# Tuning a helical minibinder against a winged helix domain

The starting design is a 74-residue minibinder with four helices. Its target is a winged helix DNA-binding domain-containing protein from Actinomycetes.

Target: MSGDDTTHPALALDETVHQRFRLGIMAVLAETAECSFTTLRDQLQLSDGNLSRHLRVLEEAGLVEIRKGYEGRKPCTWLKLTRQGAAALRQEIAALEQLVARMRATDPLR

Starting binder: MRRRLIEAIIEEFRSEPLDSEEAYRELKRRQRRAEENGESSSFYRRYLRLFDNASPAERSVLAFVFRIIERVLS

Predicted structure:
Amino acid sequence: MSGDDTTHPALALDETVHQRFRLGIMAVLAETAECSFTTLRDQLQLSDGNLSRHLRVLEEAGLVEIRKGYEGRKPCTWLKLTRQGAAALRQEIAALEQLVARMRATDPLR
Amino acid sequence: MRRRLIEAIIEEFRSEPLDSEEAYRELKRRQRRAEENGESSSFYRRYLRLFDNASPAERSVLAFVFRIIERVLS
Repeated sequence: MSGDDTTHPALALDETVHQRFRLGIMAVLAETAECSFTTLRDQLQLSDGNLSRHLRVLEEAGLVEIRKGYEGRKPCTWLKLTRQGAAALRQEIAALEQLVARMRATDPLR
Repeated sequence: MRRRLIEAIIEEFRSEPLDSEEAYRELKRRQRRAEENGESSSFYRRYLRLFDNASPAERSVLAFVFRIIERVLS
């Protein structure tokens, strides 16, 4: 992708985070140090299968870490962004910031 | 801006499934308004070109991204 005005920032989105479910998952994980599967599922209003499918893709890409553990006495799956995942999300946010800036400036009389 | 964009992503994700045709129509309206006002429409024209060349999955992403931006600008 070139960096000139003909290359729209929306095309800078990484394919593994380009689906809305995956971008939503990474955004929630960016706001916490660690998030349980159940909490993430409920926040995004997803089924177990749908969330599991998207998390597997993110884990295989190295963007999310999945850890088995406990919440109190109950077995629980814990999720967090990897360093690579946080960096990938930062790049996507920067592309979105460019889109916002361009939308605000779309009526220059020149 | 980072915090507002992250909030907008989560808010748009929780809303009803995206209607890419609705996003396309809104982009067309903005293009026409810019042209009528003597303003540059090149941003909207380029965004619409992305839709025209996109697969259904890509159109869904383009619509999602556009709606996030709308939330931030509103």

The binder's first helix lies across the target's Phe21, Ala27, Val28 and Ile93. Its third and fourth helices cover the stretch from Leu96 to Thr106 and reach toward the target's His8 and Arg20.

All structures and shifts in binding here come from computation, not experiment. Each trial changes binder residues in the template, meaning the best design so far.

## Ile10 to Leu and Phe64 to Gln

What do these two changes do? Predicted affinity is lower. Leu10 keeps the target's Ala27 but loses Val28, while Gln64 stays against its Arg20 but loses Leu23. Both give up hydrophobic contact, so either could be responsible.

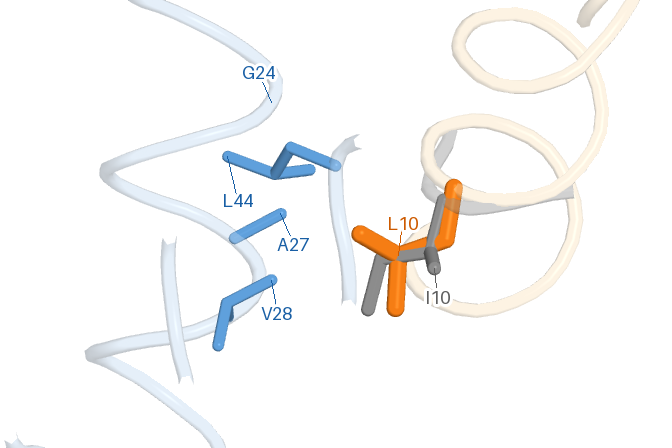
Ile10 to Leu near the target's Ala27 and Val28, with the old side chain gray, the new one orange and target residues blue. Dashes in these pictures mark polar contacts in a single prediction; the text follows the consensus of the predictions, so the two can differ.

## Leu5 to Ile and Ala34 to Asn

How do an isomer and a new amide fare? They are expected to help, and both enter the template. Ile5 meets the same target residues as leucine: Ile93, Leu96 and Glu97. Asn34 grazes the target's Thr106, which alanine did not, and the binder's Ser41 gains a hydrogen bond to that threonine. The credit cannot be divided.

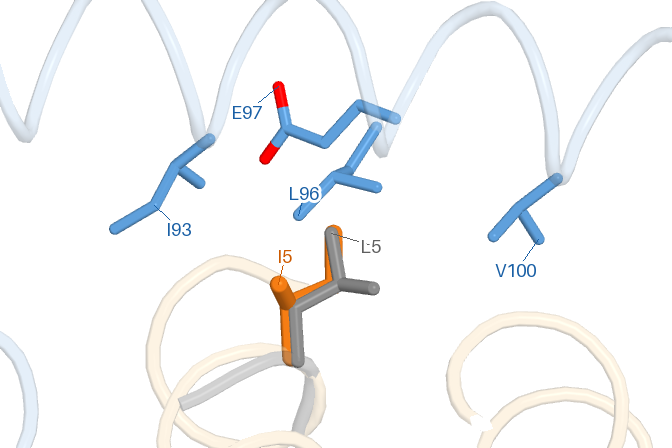
Leu5 to Ile beside the target's Ile93, Leu96 and Glu97.

## Ser60 to Leu

Does a larger side chain on the fourth helix matter? Predicted affinity rises, and Leu60 is kept. Serine had no steady partner, whereas leucine brushes the target's Arg20. The binder's Leu50 also gains contact with the target's His8 and Leu11, so the benefit may come partly from how the binder settles.

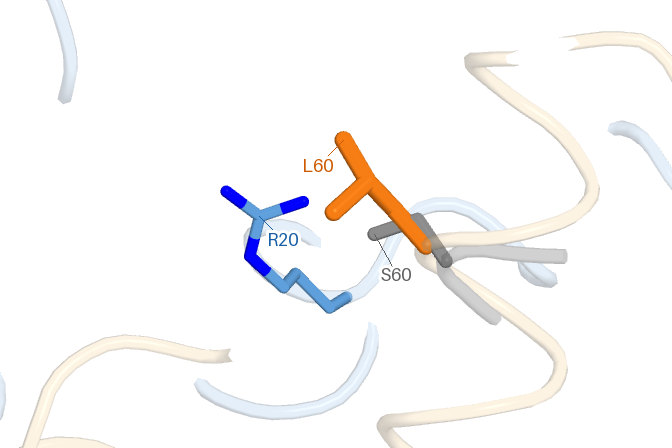
Ser60 to Leu beside the target's Arg20.

## Ile10 to Tyr and Arg14 to Ser

What if one first-helix residue grows and another shrinks? Predicted affinity is far lower. Arg14 hydrogen-bonded to the backbone and side chain of the target's Gln43, and serine reaches neither. Tyr10 retains the target's Ala27 and Val28, but the binder's Ile6 loses contacts, perhaps because the ring props the helix away.

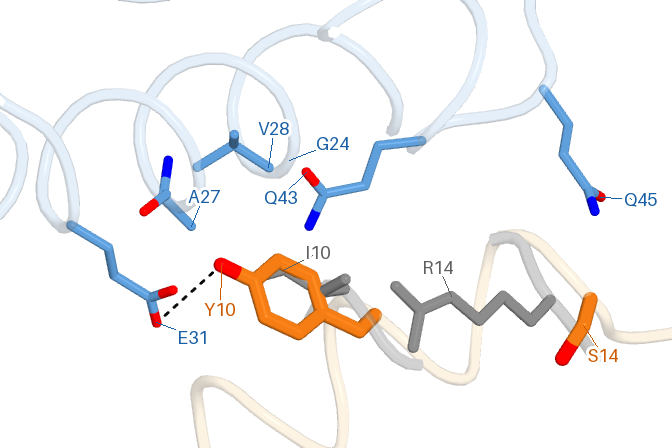
Ile10 to Tyr and Arg14 to Ser near the target's Ala27, Val28 and Gln43.

## Arg14 to Trp and Arg46 to Leu

Can hydrophobic residues replace these arginines? The swap is expected to hurt badly. Trp14 rests against the target's Gln45 without the bonds to Gln43. Leu46 cannot make arginine's hydrogen bond to the backbone of the target's Thr6, and only skims its Arg102. The binder shifts position, suggesting that one or both arginines helped locate it.

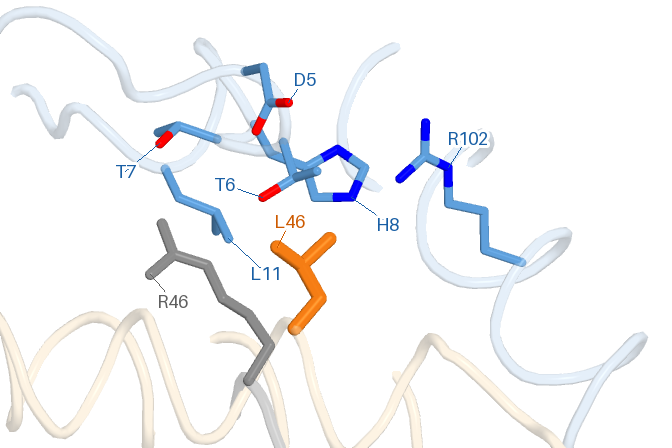
Arg46 to Leu near the target's Thr6 and Arg102.

## Phe13 to Met

How does a flexible chain compare with a ring? Predicted affinity drops. Phe13 sat among the target's Arg20, Phe21, Gly24, Leu44 and Leu46. Met13 loses Leu46 and trades packing against Arg20 for a backbone hydrogen bond. In this template, it seems to fill the hollow less well.

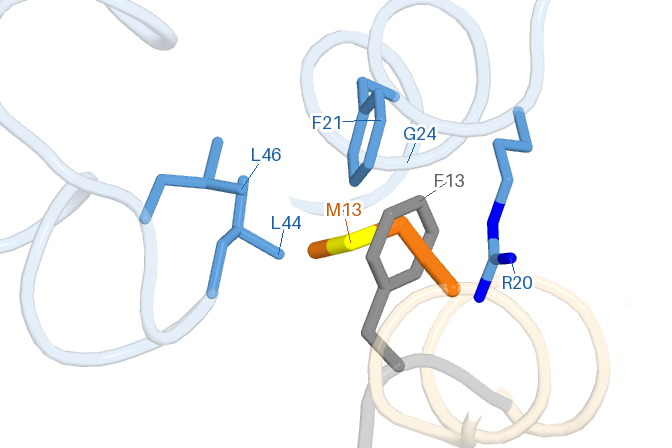
Phe13 to Met among the target's Arg20, Phe21, Gly24, Leu44 and Leu46.

## Ile69 to Arg

What does a charge do here? It is expected to hurt greatly, and the binder can no longer be placed reliably. Ile69 nestled against the target's Leu99, Val100 and Met103. Burying a charged group in that oily patch is probably too costly.

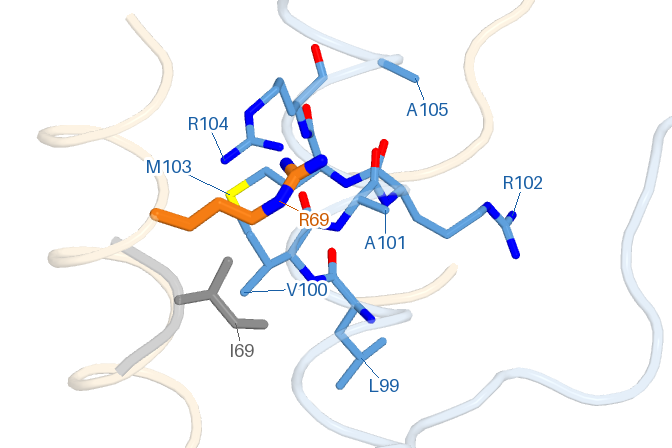
Ile69 to Arg, laid onto the earlier pose, near the target's Leu99, Val100 and Met103.

## Ile9 to His and Arg14 to Phe

And two rings on the first helix? Predicted affinity falls sharply, with no trustworthy binding arrangement. Ile9 touched the target's Leu23 and Ala27, nonpolar partners that may suit histidine poorly. Phenylalanine's side chain cannot reproduce Arg14's hydrogen bonds to the target's Gln43. Either change could do the damage.

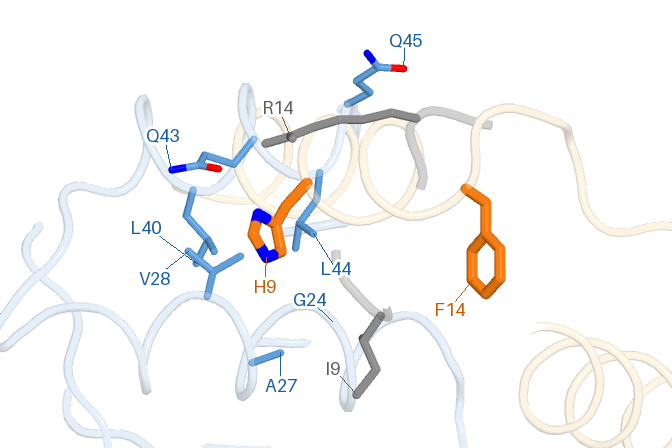
Ile9 to His and Arg14 to Phe, laid onto the earlier pose, near the target's Ala27 and Gln43.

## Phe64 to Leu and Leu73 to Tyr

What if the fourth helix loses one ring and gains another? Predicted affinity is much lower. Leu64 still meets the target's Arg20. Tyr73 keeps the target's Met103 and Arg104 but leaves Val100 and reaches Asp107 and Arg110. It may be too bulky for leucine's spot, though the change at 64 could also matter.

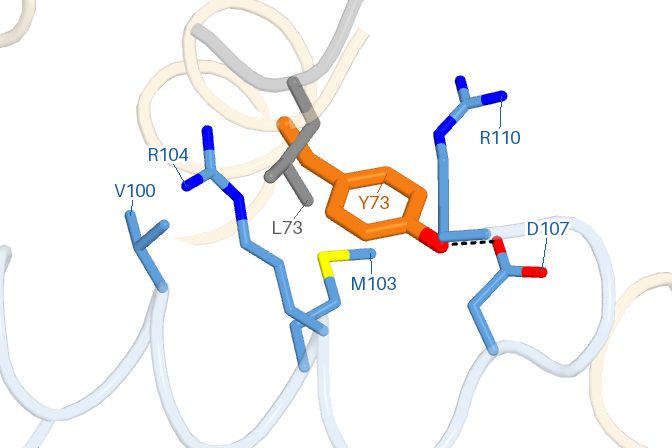
Leu73 to Tyr near the target's Val100, Met103, Arg104, Asp107 and Arg110.

## Ile5 to Leu and Phe13 to Leu

Does leucine suit these positions? Together, the changes are expected to hurt. Restoring Leu5 leaves its partners unchanged. Leu13 holds the target's Arg20, Phe21 and Gly24 but falls short of Leu44 and Leu46, a plausible cause that this pair cannot isolate.

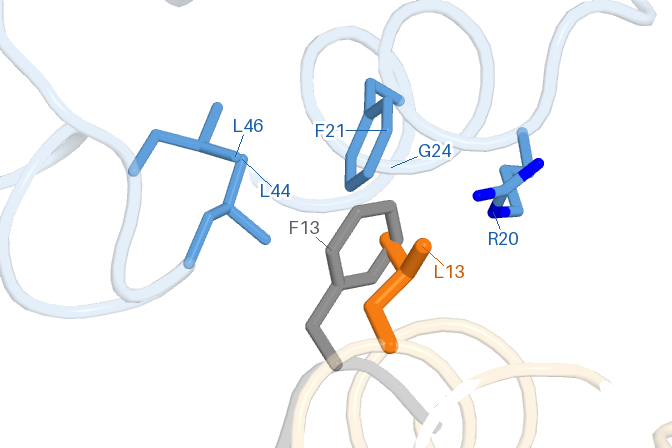
Phe13 to Leu near the target's Phe21, Leu44 and Leu46.

## Arg14 to Gln and Ser15 to Gly

What happens at the end of the first helix? Predicted affinity is higher, and both changes are carried forward. Gln14 keeps the hydrogen bond to the backbone of the target's Gln43, though not to its side chain. Position 15 has no steady target contact before or after. The contacts do not explain the gain, although glycine may ease the turn into the loop.

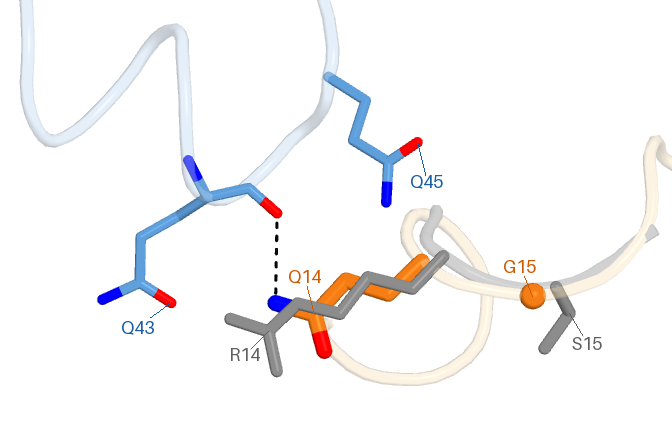
Arg14 to Gln and Ser15 to Gly near the target's Gln43 and Gln45.

## Phe13 to Met and Ser74 to Gln

How does methionine fare alongside a change at the binder's tip? Predicted affinity is far lower. Met13 loses the target's Arg20, and the binder's Asn34 loses a hydrogen bond to the backbone of the target's Thr106. Neither residue at 74 has a steady partner, so the size of the drop is hard to explain.

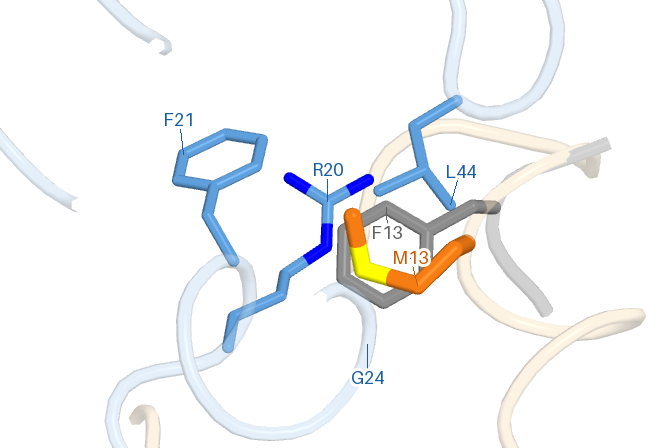
Phe13 to Met near the target's Arg20, Phe21, Gly24 and Leu44.

## Ala57 to Glu and Val61 to Asp

What do two acids do on the fourth helix? They are expected to help, and both join the template. Ala57 and Val61 had modest contact around the target's Thr16. Now Glu57 and Asp61 each form a salt bridge with the target's Arg20. Asp61 also hydrogen-bonds to that arginine's backbone and touches the neighboring His18. Complementary charge is the likely reason, though neither acid is tried alone.

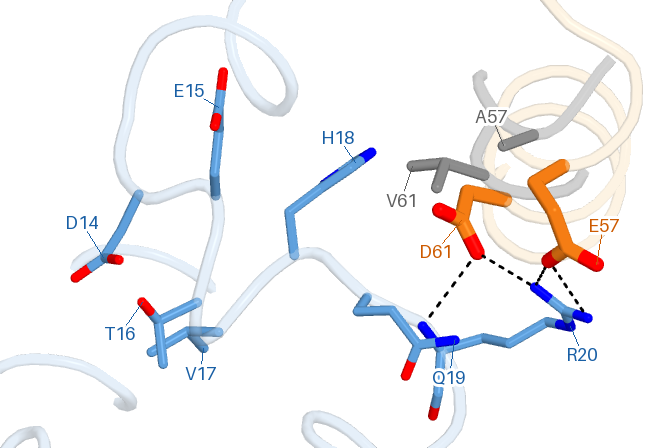
Ala57 to Glu and Val61 to Asp near the target's Thr16, His18 and Arg20.

## Arg2 to Tyr and Leu50 to Arg

Does removing one arginine and adding another matter? Predicted affinity is about the same, so the template stays. Tyr2 keeps the target's Ile93 and adds its Arg90, plus a backbone hydrogen bond to Glu97. Arg50 touches the target's Leu11 as leucine did, presumably through its nonpolar stem.

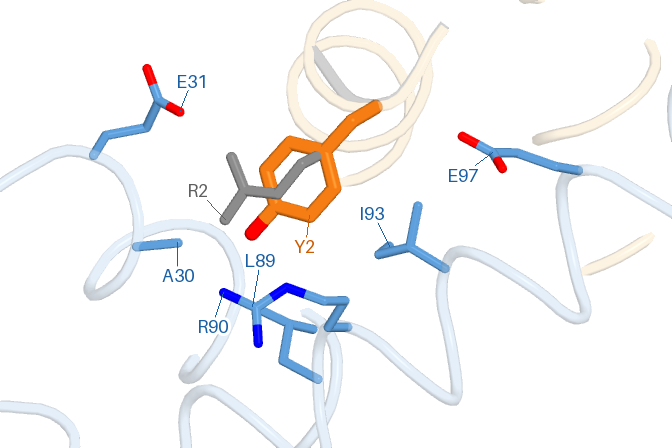
Arg2 to Tyr near the target's Arg90, Ile93 and Glu97.

## Leu73 to Ala

What comes of trimming this side chain? Predicted affinity hardly moves, and Leu73 is retained. Alanine only grazes the target's Val100, Met103 and Arg104, which leucine covered. A new hydrogen bond from the backbone of the binder's Val72 to Arg104 may compensate, or this edge contact may contribute little.

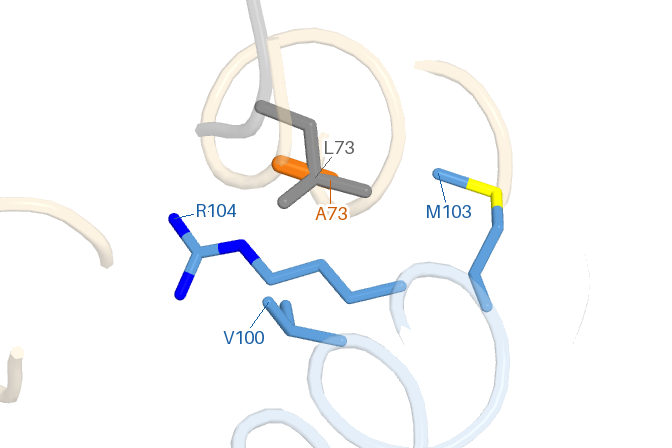
Leu73 to Ala beside the target's Val100, Met103 and Arg104.

## Phe13 to Met

What does methionine do in the current template? Predicted affinity is essentially level, and Phe13 stays. Met13 keeps the target's Phe21 and Leu44 but loses Gly24. In this template, Phe13 had already let go of the target's Arg20, now held by the acids, so there may be less to lose.

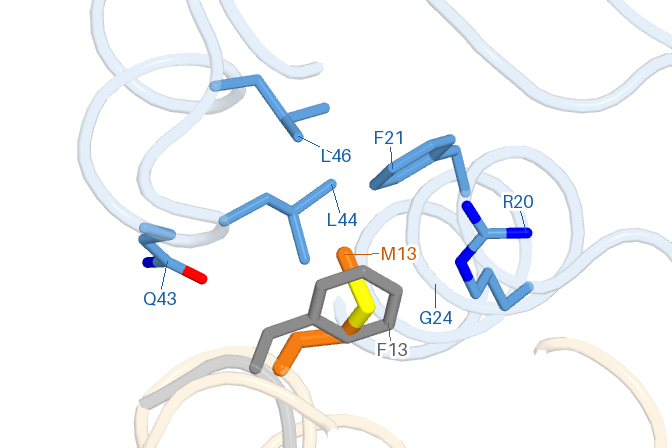
Phe13 to Met near the target's Phe21, Gly24 and Leu44.

## Arg2 to Tyr and Glu39 to Arg

What if Tyr2 comes with a charge reversal in a loop? Predicted affinity is little changed, and neither change is kept. Tyr2 again adds the target's Arg90 and Glu97. Glu39 had no steady partner, while Arg39 forms a salt bridge with the target's Asp107. Such a pair may gain little if water surrounds it.

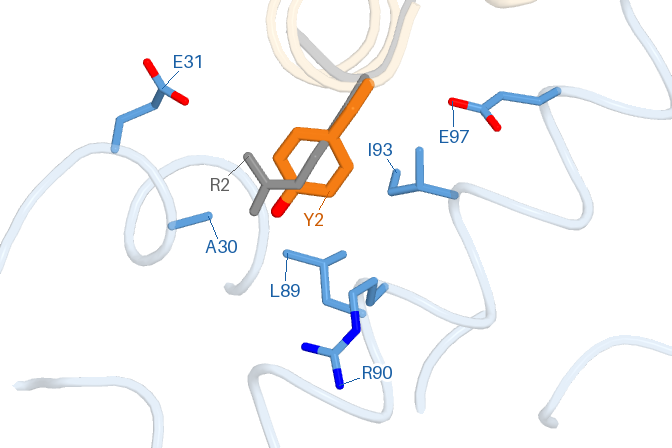
Arg2 to Tyr beside the target's Arg90, Ile93 and Glu97.

## Tyr44 to Thr

Can a smaller hydroxyl-bearing residue stand in for tyrosine? Predicted affinity is lower. Tyr44 lay against the target's Met103, Thr106 and Asp107 and hydrogen-bonded to the aspartate. Threonine only brushes the first two and loses the bond, so reach appears to matter.

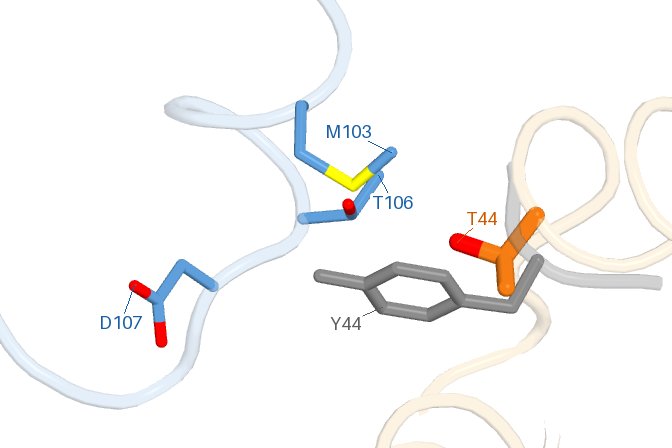
Tyr44 to Thr near the target's Met103, Thr106 and Asp107.

## What the target wants

The best design carries Ile5, Gln14, Gly15, Asn34, Glu57, Leu60 and Asp61. Its predicted affinity is far higher than the starting design's, and its interface is modelled with confidence.

Final binder: MRRRIIEAIIEEFQGEPLDSEEAYRELKRRQRRNEENGESSSFYRRYLRLFDNASPEERLDLAFVFRIIERVLS

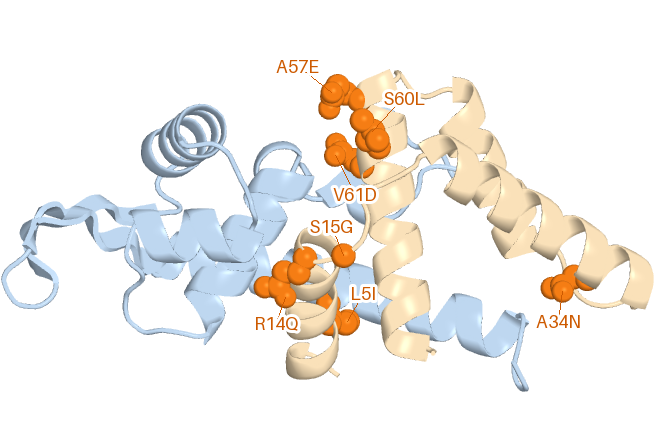
The final complex, with the target pale blue, the binder pale orange and side chains that differ from the start as orange spheres.

The predictions favor aliphatic side chains on the target's hydrophobic surface: binder Ile5 against Ile93 and Leu96, Ile9 and Ile10 around Ala27, and Ile69 against Leu99, Val100 and Met103. Rings suit binder position 44, where tyrosine also bonds to the target's Asp107, and position 13, although methionine matches phenylalanine there in the last template.

They also favor specific polar partners. The target's Arg20 takes acids at binder positions 57 and 61, with Leu60 and Phe64 alongside, and the backbone of its Gln43 takes a long hydrogen-bond donor at binder position 14.

The predictions argue against a positive charge at binder position 69 and a short side chain at 44. Less certainly, because these changes came in pairs, they disfavor rings at 9, 10 and 73 and side chains at 14 that lose the hydrogen bond. Extra contacts from positions 2 and 39 bring no clear predicted gain.